# Antibody Fv mutations against a DUF2283 protein

The target is the DUF2283 domain-containing protein from *Faecalibaculum rodentium*.

Target sequence: MLSIKNPKIDYDSTYDVLYVRLNDSTNVYGDEEPDNLVFFRDLDTDEFVGITIMDYLHMLKTGDSRLSSVPANIDLSAINKSLNLRA

Starting Fv, numbered sequentially along each chain: VH: EVQLLESGPGLVKPSQTLSLTCTVSGGSVSRLEYDWSWIRQHPGKGLEWIGYIQPGRGTTYNPSLKSRVAMSVDTSKNQFSLTLSSVTAADTAVYYCARYIPLFRIFDIWGQGTLVTVSS VL: DIQMTQSPSSLSASVGDRVTIACRASQSISDYLNWYQQKPGKAPKLLIYAASTLQSGVPSRFSGSGSGTDFTLTISSVRPEDFATYFCQQSYTVPLTFGQGTKVDIK

This is the structural model for those sequences.
């Protein structure tokens, strides 16, 4: 459980990309693993900053196993509810 | 350290096509976390966003220029490019390439800019 | 398109002065507002994003505030290196748009 109460969430419905940001640090590097999931961490501290999920709604509807790689402190069920997204 | 550098002709005649290339060093144009953008600044005026290319997703252009503009990426040269057709004197500007981070919605790295003059 | 209007267009300040620049969006952009500094002959440099978040390496004398349509950049005590042109930029929706700029000159 992180002290961050509400992540900054952005969904691009044109390209089906979910952006979730937990931290305001822009001093970041990205690591894509698995494909379509980019994990952002602070370059100096390695603290998790955020995640970009490509083909998000498609993965949600197909039950894509890559979604299990999303860190537990990101509540995808709450995010889907707030964005009115359904599998 | 990622750096961006614009290159191309500084003088273009009216009705011709302006072509610019941005060379990326210290990073890769094919990284999915970044979008690659062109922004121009007219003499004595503000900044105008031309568009960005989103690797794996496509390209978005400013509607004011969309009929005349094209962008592309060359991953083998680690470059991205702009063409603007049918130029007039109104297209005279300093052209910047810039890196956009969609997660933060920022332009965090800019090239030094290149002046393009459209004159007969 | 979302029009961004800055005021004033220019101002003069002495070293040590408090400088305030306003930016207004033609419609709500939430907090998707960035501030850039541009010195003559140089590319813009990001100062503030998300209306109030300071970019890494930017001095704490810079601050931003606002939400919705009205935003402010403040320099609490101007230094010689702060004489530049400042631009706001909305990142709420495409096309991304910039304010016309505010030139801060030494008095």

All structures and outcomes here are computed predictions, not laboratory measurements.

## Heavy-chain L to Y at position 103, light-chain Y to F at position 32

Heavy-chain L103 contacts target Y19, R21, F40 and G50, while light-chain Y32 touches target K8. What do these mutations do?

Result: Predicted binding is about unchanged, so the starting design remains the running best. Y103 hydrogen-bonds to target V20's backbone, but F32 loses target K8. Gain and loss may cancel.

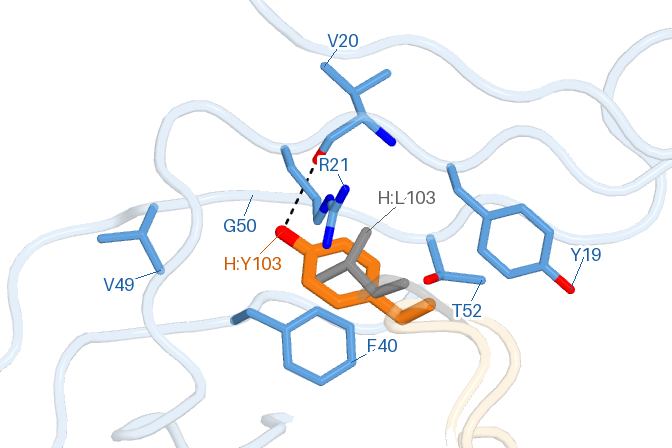
Heavy-chain L (gray) to Y (orange) at position 103, with target residues including Y19, V20 and R21 in blue. Here and below, any dashes link polar atoms that lie close in one sampled model; the text goes by what most predictions agree on, which may be fewer bonds.

## Heavy-chain E to K at position 33, light-chain Q to R at position 55

Heavy-chain E33 rests against target V38 and F40; light-chain Q55 hydrogen-bonds to target T26. Do positive charges suit these sites?

Result: The variant is predicted to bind more weakly and is dropped. No reliable pose emerges to explain why.

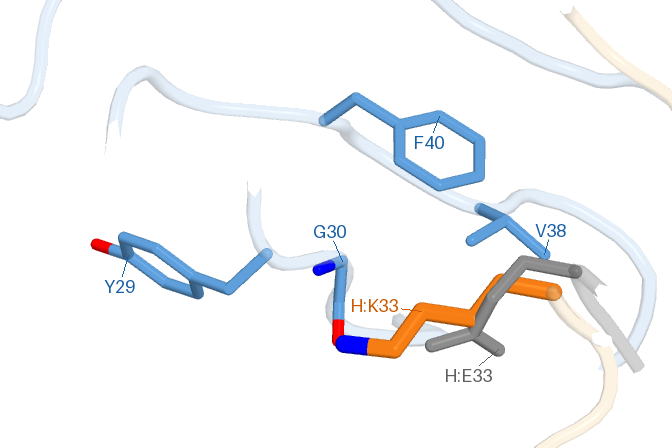
Heavy-chain E to K at position 33, with target V38 and F40.

## Heavy-chain Y to F at position 34 and T to I at position 59

Y34 grazes target V28, and T59 grazes target Y15. What happens without their hydroxyls?

Result: Predicted to bind more tightly, this becomes the running best. Neither side chain gains contacts, though heavy-chain E33 adds a hydrogen bond to target G30's backbone. The benefit may be indirect and cannot be assigned to either mutation.

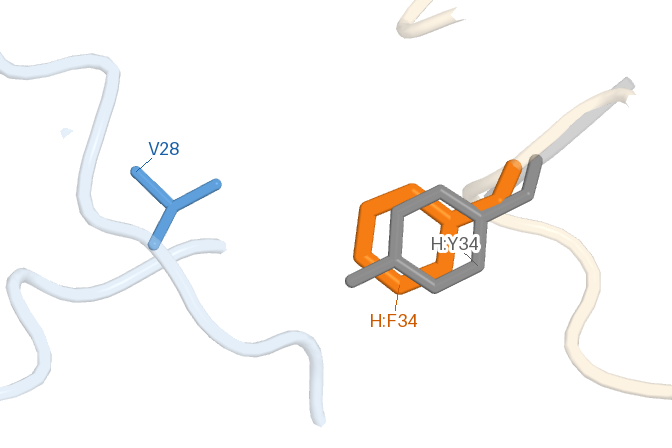
Heavy-chain Y to F at position 34, with target V28.

## Heavy-chain I to F at position 106

I106 lies against target T26. How does an aromatic ring fare here?

Result: Predicted binding is far weaker, so I106 stays. The pose is uncertain; the larger ring may lack room.

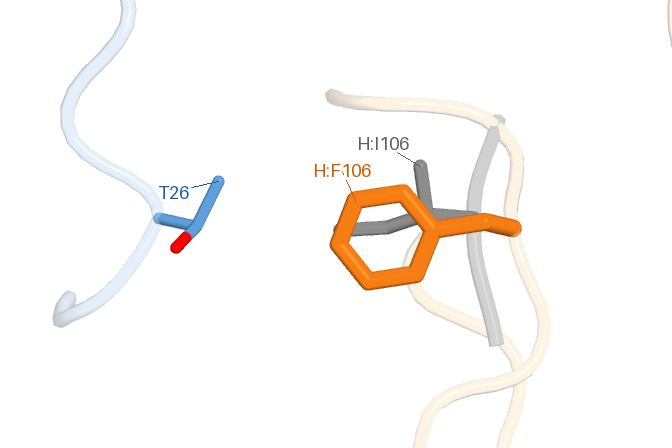
Heavy-chain I to F at position 106, with target T26.

## Heavy-chain I to F at position 101

I101, also in CDR-H3, only brushes target T26. What does the same mutation do here?

Result: This variant is predicted to bind more tightly and is carried forward. F101 reaches target V28 and F40, probably covering hydrophobic surface that isoleucine leaves open.

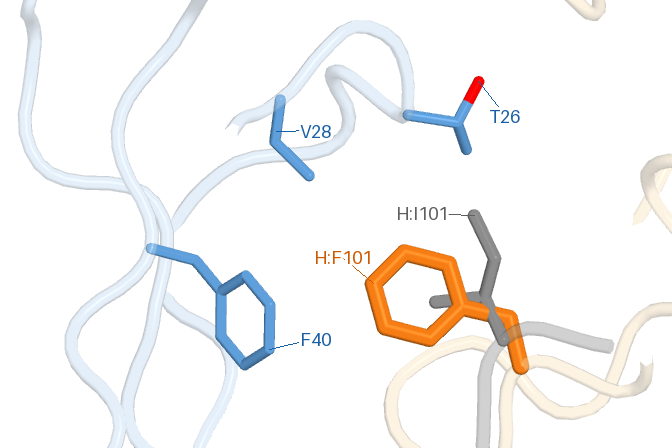
Heavy-chain I to F at position 101, with target T26, V28 and F40.

## Heavy-chain R to I at position 105, light-chain D to Y at position 31

These residues form salt bridges with target D10 and K8, respectively. How do uncharged replacements compare?

Result: The variant is predicted to bind far more weakly and is discarded. I105 has no lasting contact, and Y31 only grazes target N6. Losing both bridges is the likely cause.

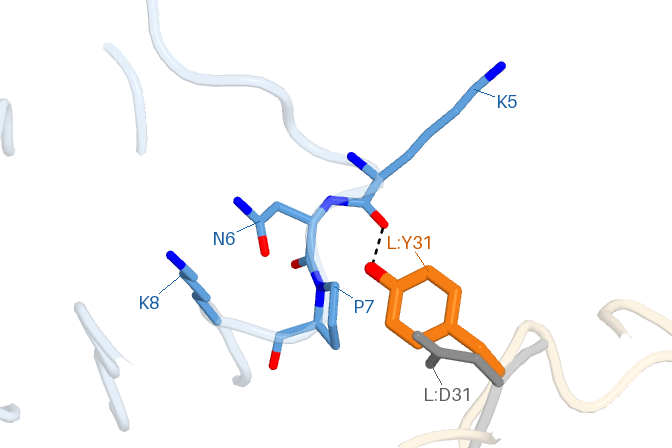
Light-chain D to Y at position 31, with target N6 and K8.

## Heavy-chain Q to L at position 54

Q54, in CDR-H2, sits against target Y15. What follows when it turns nonpolar?

Result: Tighter binding is predicted, and L54 joins the running best. It keeps the contact, while heavy-chain T60 gains a hydrogen bond to target Y15. Leucine probably suits the aromatic ring better than an amide does.

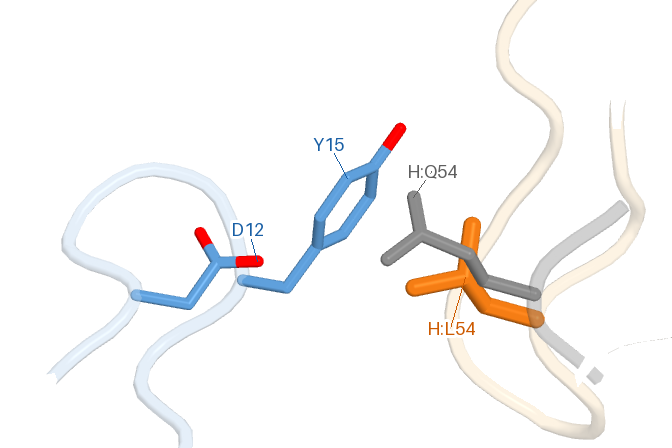
Heavy-chain Q to L at position 54, with target D12 and Y15.

## Heavy-chain E to F at position 33 and R to F at position 57

E33 touches target V38 and F40; R57 touches target Y15 and M54. Do rings suit these largely hydrophobic partners?

Result: The pair is predicted to bind more weakly and is dropped. The pose changes, with F33 on target R21, F40 and G50, and F57 on target K8 and R21–D24. The original arrangement may accommodate the pair poorly.

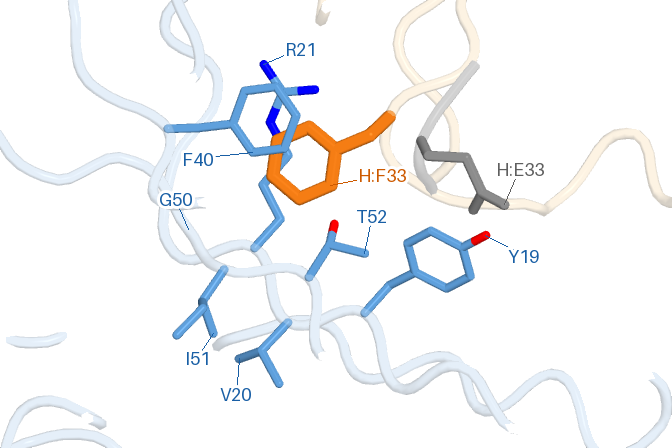
Heavy-chain E to F at position 33, with target R21, F40 and G50, the old binder overlaid on the new pose.

## Heavy-chain Y to R at position 100, light-chain S to D at position 91

Neither residue consistently touches the target. Does charging them matter?

Result: The variant is predicted to bind more tightly and becomes the running best. Neither new residue holds a target contact, but light-chain Y32 gains a hydrogen bond to target D10. The opposite charges might steady the loops, though the contacts do not establish this.

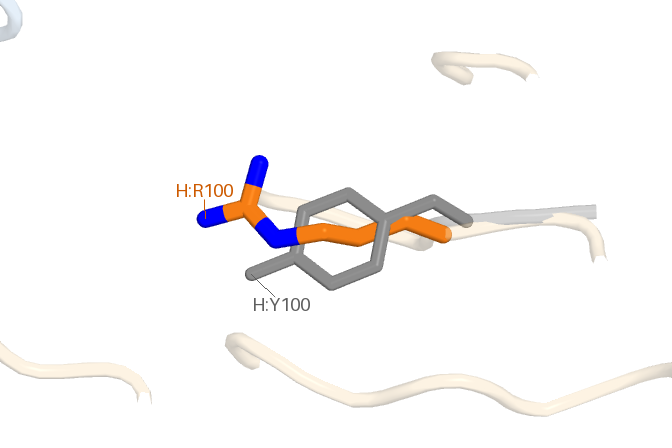
Heavy-chain Y to R at position 100, with no target residue near enough to draw.

## Heavy-chain F to H at position 104

F104 nestles against target R21, D24, S25 and T26. Does a more polar ring suit these polar neighbors?

Result: Far weaker binding is predicted, so F104 stays. The variant cannot be placed confidently; phenylalanine's broader surface may matter more than matching polarity.

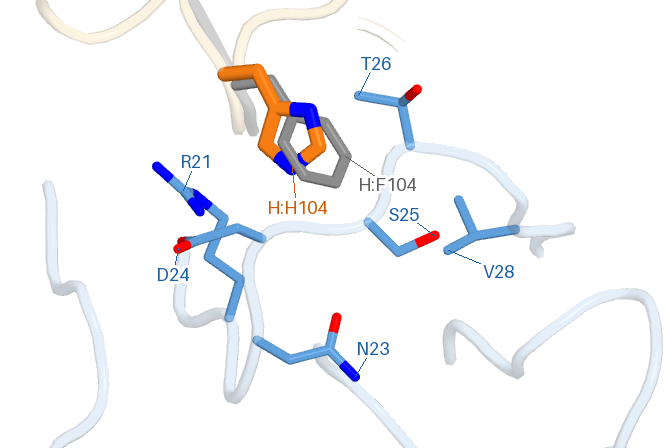
Heavy-chain F to H at position 104, overlaid on the earlier pose, with target R21 and D24–T26.

## Heavy-chain G to E at position 58

G58 skims target Y15. What does adding a side chain do?

Result: The variant is predicted to bind more weakly, so glycine remains. E58 packs against target Y15, but heavy-chain L32 and R57 lose target M54, suggesting that the loops shift.

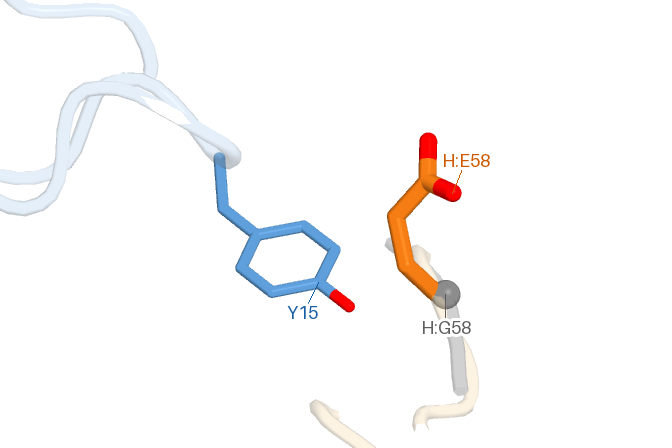
Heavy-chain G to E at position 58, with target Y15.

## Heavy-chain R to D at position 105, light-chain D to Q at position 31

R105 pairs with target D10, and light-chain D31 with target K8. Can the charges be rearranged?

Result: Predicted binding is far weaker, and neither mutation is kept. D105 takes over the bridge to target K8, Q31 has no stable contact, and light-chain Y32 loses target K8 and D10. One bridge apparently cannot replace that network.

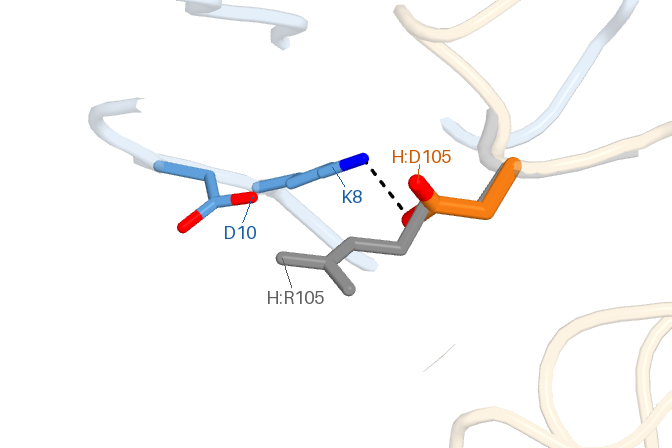
Heavy-chain R to D at position 105, with target K8 and D10.

## Heavy-chain L to Y at position 103, light-chain D to N at position 31

L103 contacts target Y19–R21 and F40; light-chain D31 bridges to target K8. How do a ring and a neutral amide fare?

Result: Predicted to bind far more weakly, the variant is dropped. Y103 adds hydrogen bonds to the target backbone at V20 and V49, but light-chain N31 and Y32 lose target K8. Since Y103 is tolerated in the first variant, the lost charge is the likelier cause, although it is not tested alone.

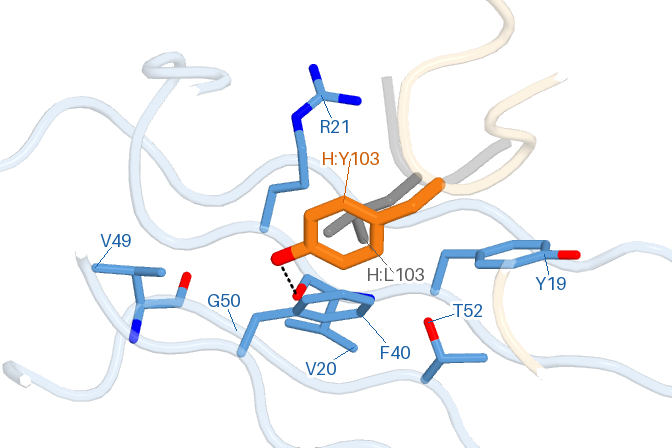
Heavy-chain L to Y at position 103, with target V20, F40 and V49.

## Heavy-chain E to F at position 33 and R to H at position 57

E33 meets target V38 and F40; R57 touches target M54 and forms a salt bridge with target D55. What does this combination do?

Result: The running best stands, as the variant is predicted to bind far more weakly. F33 keeps the same partners, H57 moves to target Y15, and heavy-chain R31 loses its hydrogen bond to target G30. The lost polar contacts probably contribute.

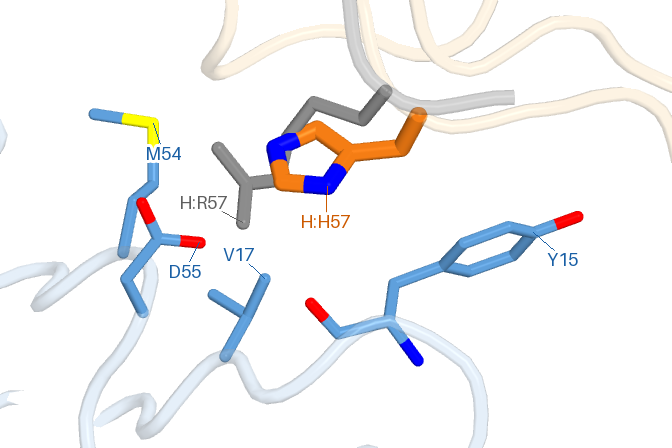
Heavy-chain R to H at position 57, with target Y15, M54 and D55.

## Heavy-chain E to I at position 33 and I to L at position 59

E33 lies on target V38 and F40, and I59's backbone hydrogen-bonds to target Y15. How do aliphatic replacements compare?

Result: Binding is predicted to be far weaker, so neither is adopted. Both positions keep their contacts, but heavy-chain R31 and light-chain Y32 lose hydrogen bonds to target G30 and D10, suggesting a wider disturbance.

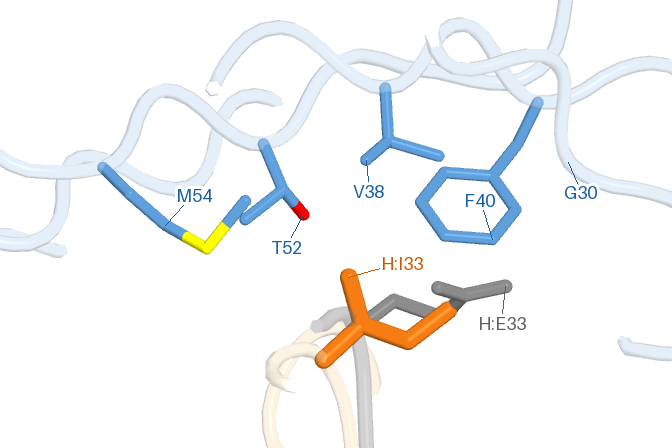
Heavy-chain E to I at position 33, with target G30, V38 and F40.

## The overall best design

The final design is predicted to bind far more tightly than the start. It carries heavy-chain F34, L54, I59, R100 and F101, plus light-chain D91.

Final sequence: VH: EVQLLESGPGLVKPSQTLSLTCTVSGGSVSRLEFDWSWIRQHPGKGLEWIGYILPGRGITYNPSLKSRVAMSVDTSKNQFSLTLSSVTAADTAVYYCARRFPLFRIFDIWGQGTLVTVSS VL: DIQMTQSPSSLSASVGDRVTIACRASQSISDYLNWYQQKPGKAPKLLIYAASTLQSGVPSRFSGSGSGTDFTLTISSVRPEDFATYFCQQDYTVPLTFGQGTKVDIK

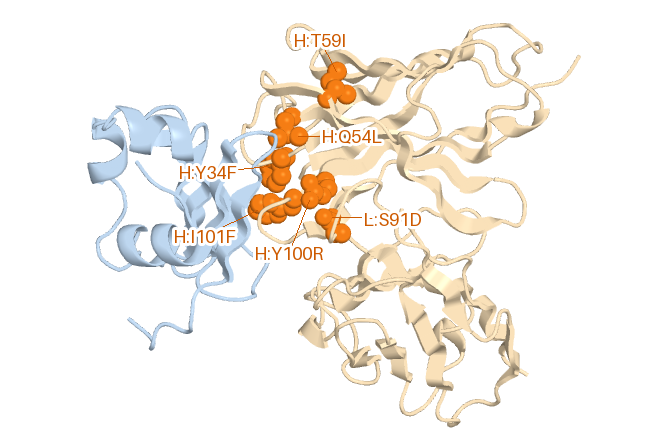
The final complex, with the target pale blue, the binder pale orange and mutated side chains as orange spheres.

## What this target wants

The predictions favor hydrophobic heavy-chain residues at the center: F101 on target V28 and F40, L103 on target Y19–R21, and F104 along target D24–T26. They also favor nonpolar heavy-chain L54 against target Y15.

Around these, they favor complementary charges: heavy-chain R105 for target D10, light-chain D31 for target K8 and probably heavy-chain R57 for target D55.

They argue against breaking those bridges, enlarging heavy-chain G58 to glutamate or I106 to phenylalanine, and putting histidine at heavy-chain 104. Heavy-chain E33 is best kept despite its hydrophobic partners: every variant replacing it is predicted to bind more weakly, although each carries a second mutation.